Editing a minibinder against an HTH hxlR-type domain-containing protein

Target sequence: MRIPEPFPVPAASELVTSMEEPCSIAAAVSIVGEKWTLLVLREAFSGVTRFDEFLRRTGCSSAILSSRLKALVTYGILRRVPYQEPGDRVRDAYRLTRAGVDLLPAIVALMQWGDRYLTPDGEGPMLLRDRESGTPIHVALVNALGEPVAPKNSMRERNPRYGRGENRAATAADTPPANG

Starting minibinder: HISPQKLKIIERVANIIDPLYILQAAGASNEEIIEKLKEAARKNFPKLSDEQVDRLLEVILDLIAKNPGSPEIATLVADELLKKHKDIADKVN

The two are predicted to dock like this:
């Protein structure tokens, strides 16, 4: 019995390599870098699966929510699971895929930053704790040994496979911009 | 016009697939994943024999591999069970 490896869905598989300037961050942001999309993902991580619950919890319009859920399904972050309440038509629930679950650290990183810099005392409204130790969880850089890495000790280098260029712009991959 | 049996199979299959994705994201070993999938299969299809559990998981994993990122994977599994594995499909209770 073989566990399948998580590979990109066909709609997403060439998104980075098809860009004039290949950038994984820009590709990811094109899918999830929108306010309502991020709030939908926040609710999905809280266990929300149904349209009406997403609508109520995010506060966005029905048209926006429909558009965002459709995009998340198209790019393989959510999947549809049909259900039917008695006396009602068949509807779709939306459940996370492996790719969707793998976005949790990014959502937690946004929450950490918001807690630290957008509150008067560094404490946000939601607490995330390790079940075993009872202590707070945070997102950090770790190396292949699982050890924390300070940001100043990280090094970027161009991936040479992008320099070989059959299906992408030569040397177009750049260091992600250092923005504020 | 989706039969009640098919809807129930879809829900139960989705409940088996959820822990697969969670455990893969957590970096669980293949052995741990298989063990947890068998546990989820027995919970969602409690009337299955051990051979039927193994065959259900083979169908699920094969269809996931053949349809990477399919947005309707639980429905594809339900269709396959109803078409080729009615002994399993009929035990969805």
């Amino acid at each position: 019995m073989r566990i399948p490896e998580p590979f990109p869905v066909p709609a997403a598989s060439e998104l980075v390599t098809s860009m004039e300037e290949p950038c994984s961050i820009a590709a990811a942001v094109s899918i999830v870098g929108e306010k309502w999309t991020l709030l939908v993902l926040r609710e999905a991580f809280s266990g929300v699966t149904r349209f009406d619950e997403f609508l109520r919890r995010t506060g966005c319009s029905s048209a926006i929510l429909s558009s965002r859920l459709k995009a998340l399904v198209t790019y393989g972050i959510l999947r549809r699971v049909p259900y039917q309440e008695p006396g009602d038509r068949v509807r779709d629930a939306y459940r996370l895929t492996r790719a969707g679950v793998d976005l949790l650290p990014a959502i937690v990183a946004l929450m950490q930053w918001g807690d630290r810099y957008l509150t008067p005392d560094g404490e946000g409204p939601m607490l995330l704790r390790d079940r075993e130790s009872g202590t707070p969880i945070h997102v950090a850089l770790v190396n292949a040994l699982g050890e924390p890495v300070a940001p100043k000790n990280s090094m970027r280098e161009r991936n040479p496979r992008y320099g070989r260029g059959e299906n992408r712009a030569a040397t177009a991959a750049d260091t992600p911009p250092a923005n504020g | 016009h989706i039969s009640p049996q098919k809807l129930k199979i879809i829900e139960r299959v989705a409940n088996i697939i959820d822990p697969l994705y969670i455990l893969q994201a957590a970096g669980a070993s293949n052995e741990e994943i298989i063990e947890k999938l068998k546990e989820a299969a027995r919970k969602n299809f409690p009337k299955l024999s051990d051979e039927q559990v193994d065959r259900l998981l083979e169908v699920i994993l094969d269809l996931i591999a053949k349809n990477p990122g399919s947005p309707e994977i639980a429905t594809l599994v339900a269709d396959e069970l109803l078409k080729k594995h009615k002994d399993i499909a009929d035990k969805v209770n």

All structures and binding effects described here are computed predictions, not experimental measurements.

Round 1. What does E58→A do in the binder's third helix? Prediction: The variant is predicted to bind worse than the starting design. E58 rests against target M1, which alanine only grazes, and binder I17 also loses contact with target R79. Glutamate's longer side chain probably supplies useful surface for the methionine.

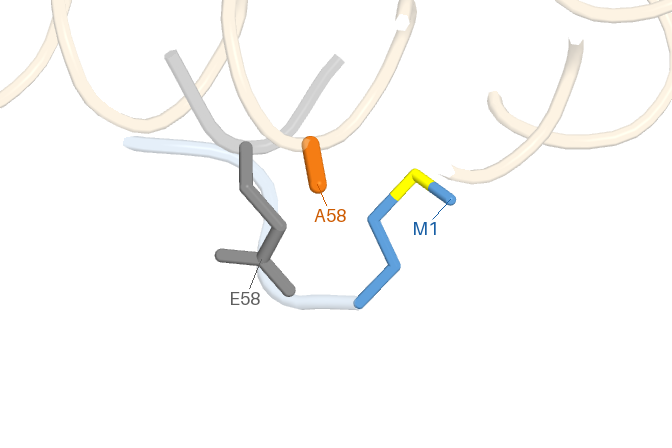
E58→A beside target M1, with the old side chain in gray, the new one in orange and target residues in blue. Only one of the repeated predictions is pictured each time, with dashes for its possible hydrogen bonds; the description keeps to bonds found in a majority of the models.

Round 2. How does Q24→F fare in the first helix? Prediction: It is predicted to be severely damaging. Q24 lies against target I3 and R98 and hydrogen-bonds to the backbone of target P4. Phenylalanine cannot make that bond and may be too bulky, although the variant yields no reliable complex to inspect.

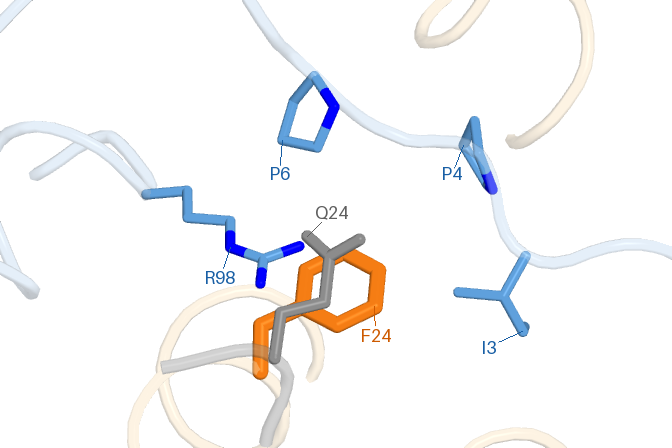
Q24→F with target I3, P4, P6 and R98.

Round 3. What follows from A25→D, one position along? Prediction: Predicted binding is much weaker, and the binder's placement becomes uncertain. A25 sits against target V101. Aspartate plausibly puts a negative charge too close to that nonpolar side chain and to the target's acidic D102.

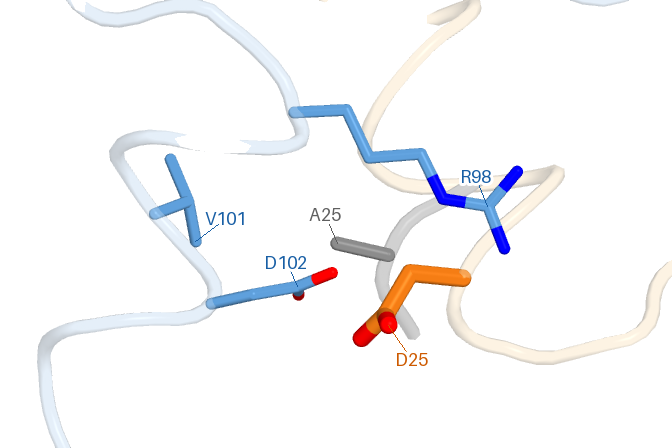
A25→D with target R98, V101 and D102.

Round 4. What is the effect of L57→W in the third helix? Prediction: A large predicted loss results. L57 makes a hydrophobic contact with target M1, while the tryptophan variant has no dependable bound arrangement. The large ring may crowd the methionine or the binder's own helices.

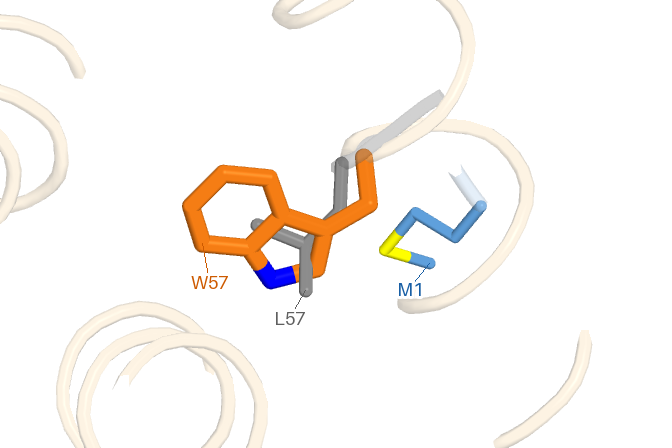
L57→W near target M1, with the variant overlaid on the earlier design's pose.

Round 5. What happens with P71→V, in the loop before the fourth helix? Prediction: The variant is predicted to bind far worse. P71 touches target V73 and forms a backbone-to-backbone hydrogen bond with target R80. Proline's ring may hold the loop in shape for that pairing; with valine, no convincing complex emerges.

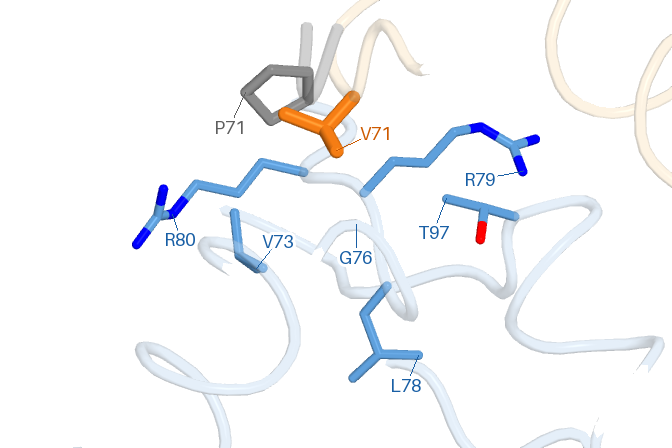
P71→V with target V73, G76, L78, R79, R80 and T97.

Round 6. How does the third helix respond to L61→E? Prediction: The edit is predicted to be strongly deleterious, leaving the binding mode unresolved. L61 nestles against target M1, I3 and P4. Burying a charge among these nonpolar residues would likely cost both packing and favorable contact with water.

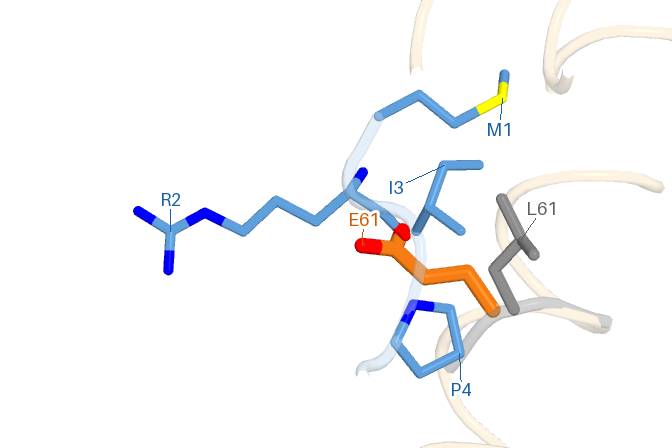
L61→E near target M1, R2, I3 and P4, with the variant superimposed on the earlier pose.

Round 7. What does L37→R do in the second helix? Prediction: Predicted binding is far weaker, with no trustworthy placement on the target. L37 only brushes target I3, so direct contact explains little. The leucine may instead support the binder's hydrophobic core, where a charged arginine would fit poorly.

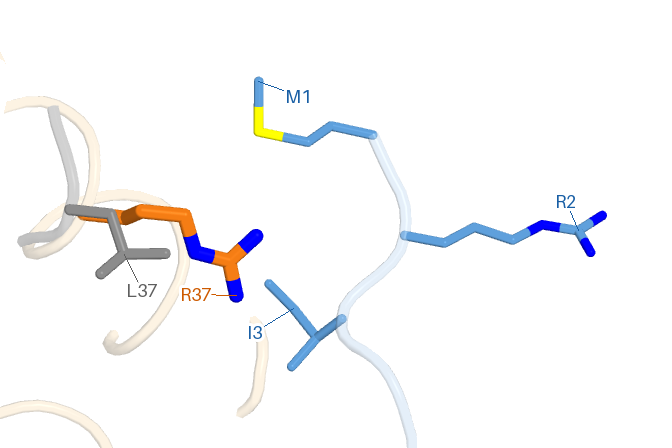
L37→R near target M1, R2 and I3, with the variant laid over the earlier pose.

Round 8. What comes of Q24→I in the first helix? Prediction: This is a large predicted loss, and the complex cannot be modelled with confidence. Like phenylalanine, isoleucine has no polar group to replace glutamine's hydrogen bond to the target P4 backbone. The two results suggest that hydrophobic contact with target I3 is not enough here.

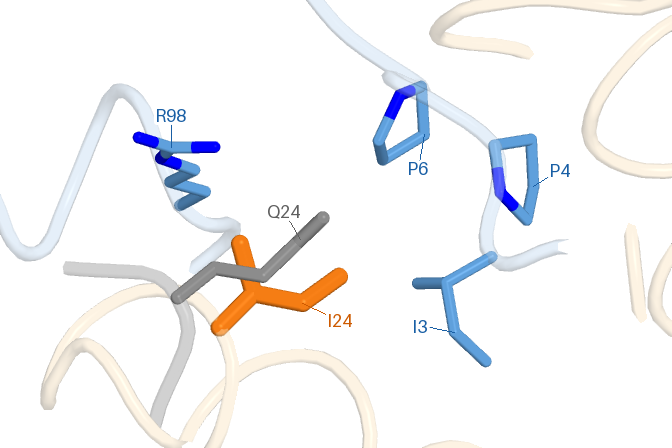
Q24→I with target I3, P4, P6 and R98.

Round 9. How does the loop take P71→Q? Prediction: The variant is predicted to bind worse. Glutamine keeps the contact with target V73 and the backbone bond to R80, and adds a hydrogen bond to the V73 backbone and contact with R79. However, binder I17 and Y21 both lose their packing against target R79. As with valine, giving up proline's rigidity may be the underlying cost.

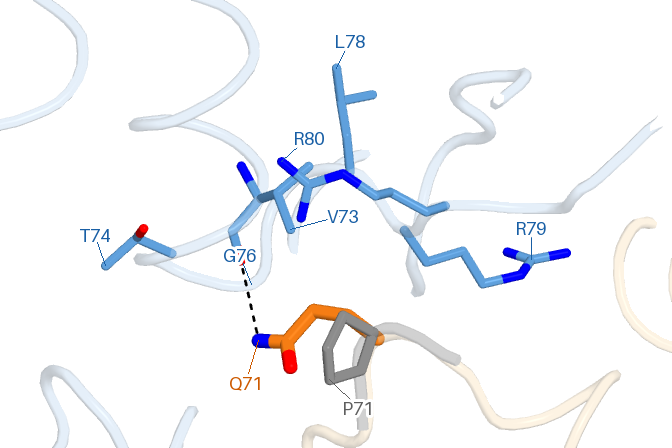
P71→Q with target V73, T74, G76, L78, R79 and R80.

Round 10. What does E11→M bring to the first helix? Prediction: It is predicted to be highly damaging, and no well-defined complex forms in the model. E11 makes only marginal contact with target R95, too little to explain the result. Its negative charge may help attract this arginine-rich surface.

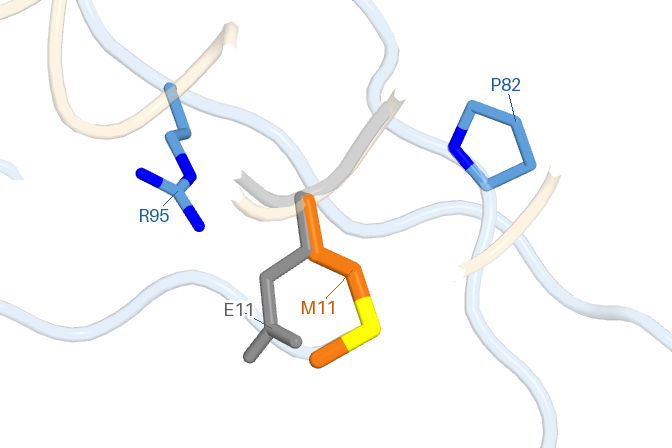
E11→M near target P82 and R95, with the variant placed on the earlier pose.

Round 11. What is the effect of A25→S in the first helix? Prediction: The edit is predicted to be beneficial, and this variant replaces the starting design as the current lead. Serine keeps alanine's contact with target V101 and adds a hydrogen bond to target D102. A small, neutral hydroxyl seems to suit a carboxylate neighbor that would repel aspartate.

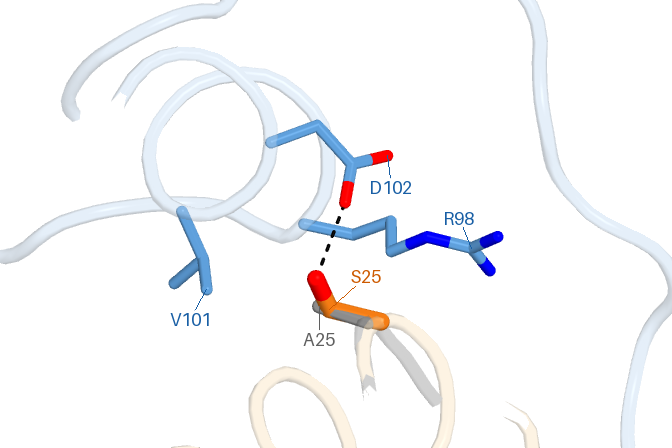
A25→S with target R98, V101 and D102.

Round 12. What happens when A74→E, in the fourth helix, is added to the current lead? Prediction: Predicted binding is much stronger, so the edit is carried forward alongside S25. A74 has no consistent target contact, whereas glutamate lies along target R79 and forms a salt bridge with it. This pairing apparently outweighs what disappears elsewhere: binder A14's backbone hydrogen bond to target R79, binder P71's contact with target V73, and binder E72's salt bridge with target R80.

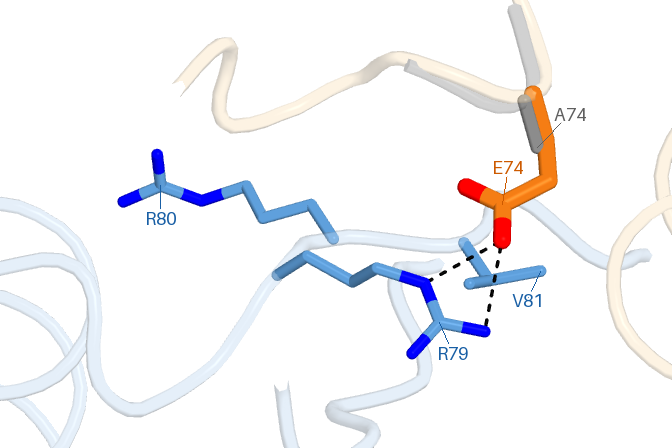
A74→E with target R79, R80 and V81.

Round 13. How does D18→P fare in the first helix? Prediction: It is predicted to bind far worse than the current lead, with no credible bound pose. D18 forms salt bridges with target R79 and R95. Proline cannot make them and tends to kink helices, so either effect could be responsible.

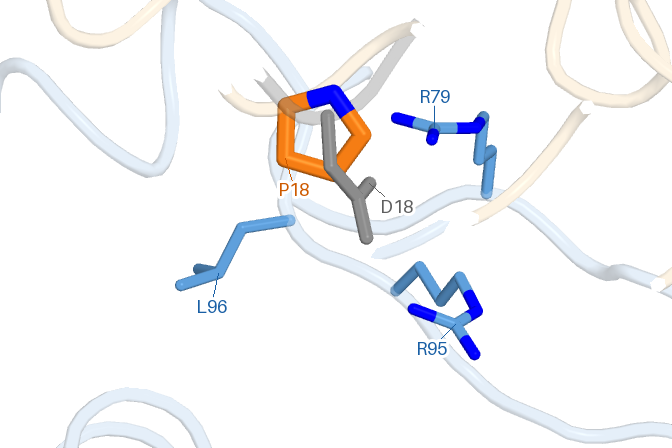
D18→P with target R79, R95 and L96.

Round 14. What follows from Y21→W, a turn further along? Prediction: The result is a predicted loss against the current lead. Y21 lies against target R79, T97 and R98, while tryptophan keeps only T97 and R98. Binder Q24 gains a hydrogen bond to target R98, but this apparently does not make up for the missing R79 contact.

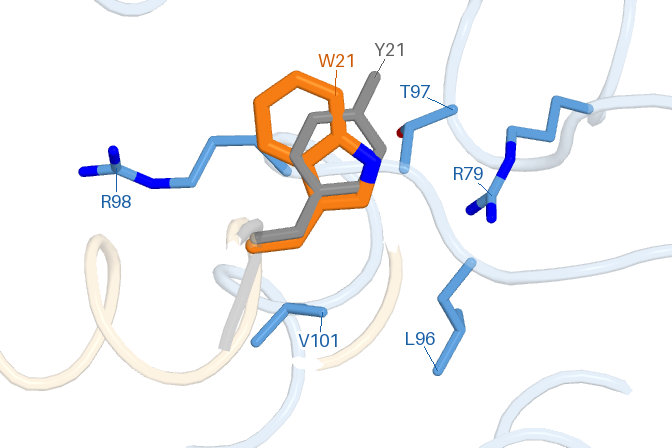
Y21→W with target R79, L96, T97, R98 and V101.

Round 15. What does L7→M do near the start of the first helix? Prediction: Predicted binding is weaker than for the current lead. Both side chains touch target P82, Y83 and Q84, so the contacts do not explain the difference. Methionine's greater flexibility may make it costlier to hold in place.

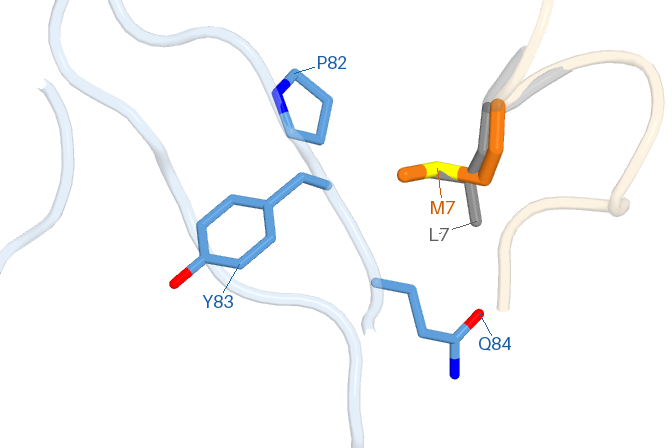
L7→M with target P82, Y83 and Q84.

The best design overall comes from round 12 and carries A25→S and A74→E. It has a confidently modelled interface and is predicted to bind far better than the starting design.

Final minibinder: HISPQKLKIIERVANIIDPLYILQSAGASNEEIIEKLKEAARKNFPKLSDEQVDRLLEVILDLIAKNPGSPEIETLVADELLKKHKDIADKVN

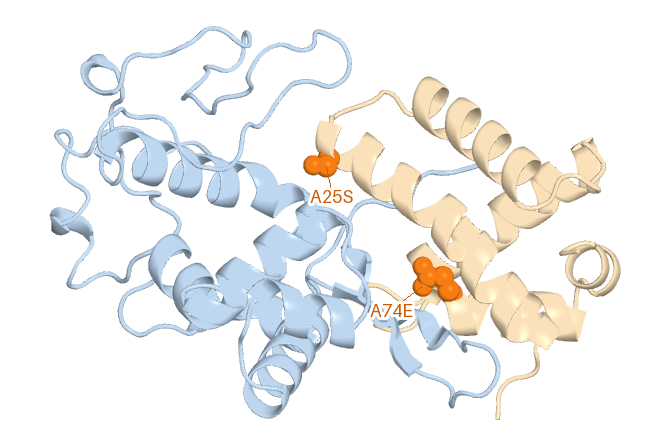
The final complex, with the target in pale blue, the binder in pale orange and the side chains that differ from the start as orange spheres.

What does this target want from a binder? The predictions favor acidic side chains facing the arginines on its strands: binder D18 pairs with target R79 and R95, and binder E74 gives R79 a second partner. Binder Y21 is preferred over tryptophan against target R79, T97 and R98. Nearby, binder L7, I10 and A14 cover the stretch from target V81 to Q84, with leucine preferred over methionine at position 7.

Around target M1, I3 and P4, the predictions favor a mostly aliphatic surface, supplied by binder I33, I34, L57, L61 and I64, with E58 also reaching M1. Polar groups help where they have a partner: binder Q24 with the target P4 backbone, and the small, neutral binder S25 with target D102. Proline is the preferred residue of those tried at binder position 71, where the backbone pairs with target R80.

On the binder, the predictions argue against charge at 25, 37 or 61, tryptophan at 57, alanine at 58, nonpolar replacements at 24 and proline at 18. They also favor keeping E11 which, like L37, appears to matter more than its faint target contact suggests.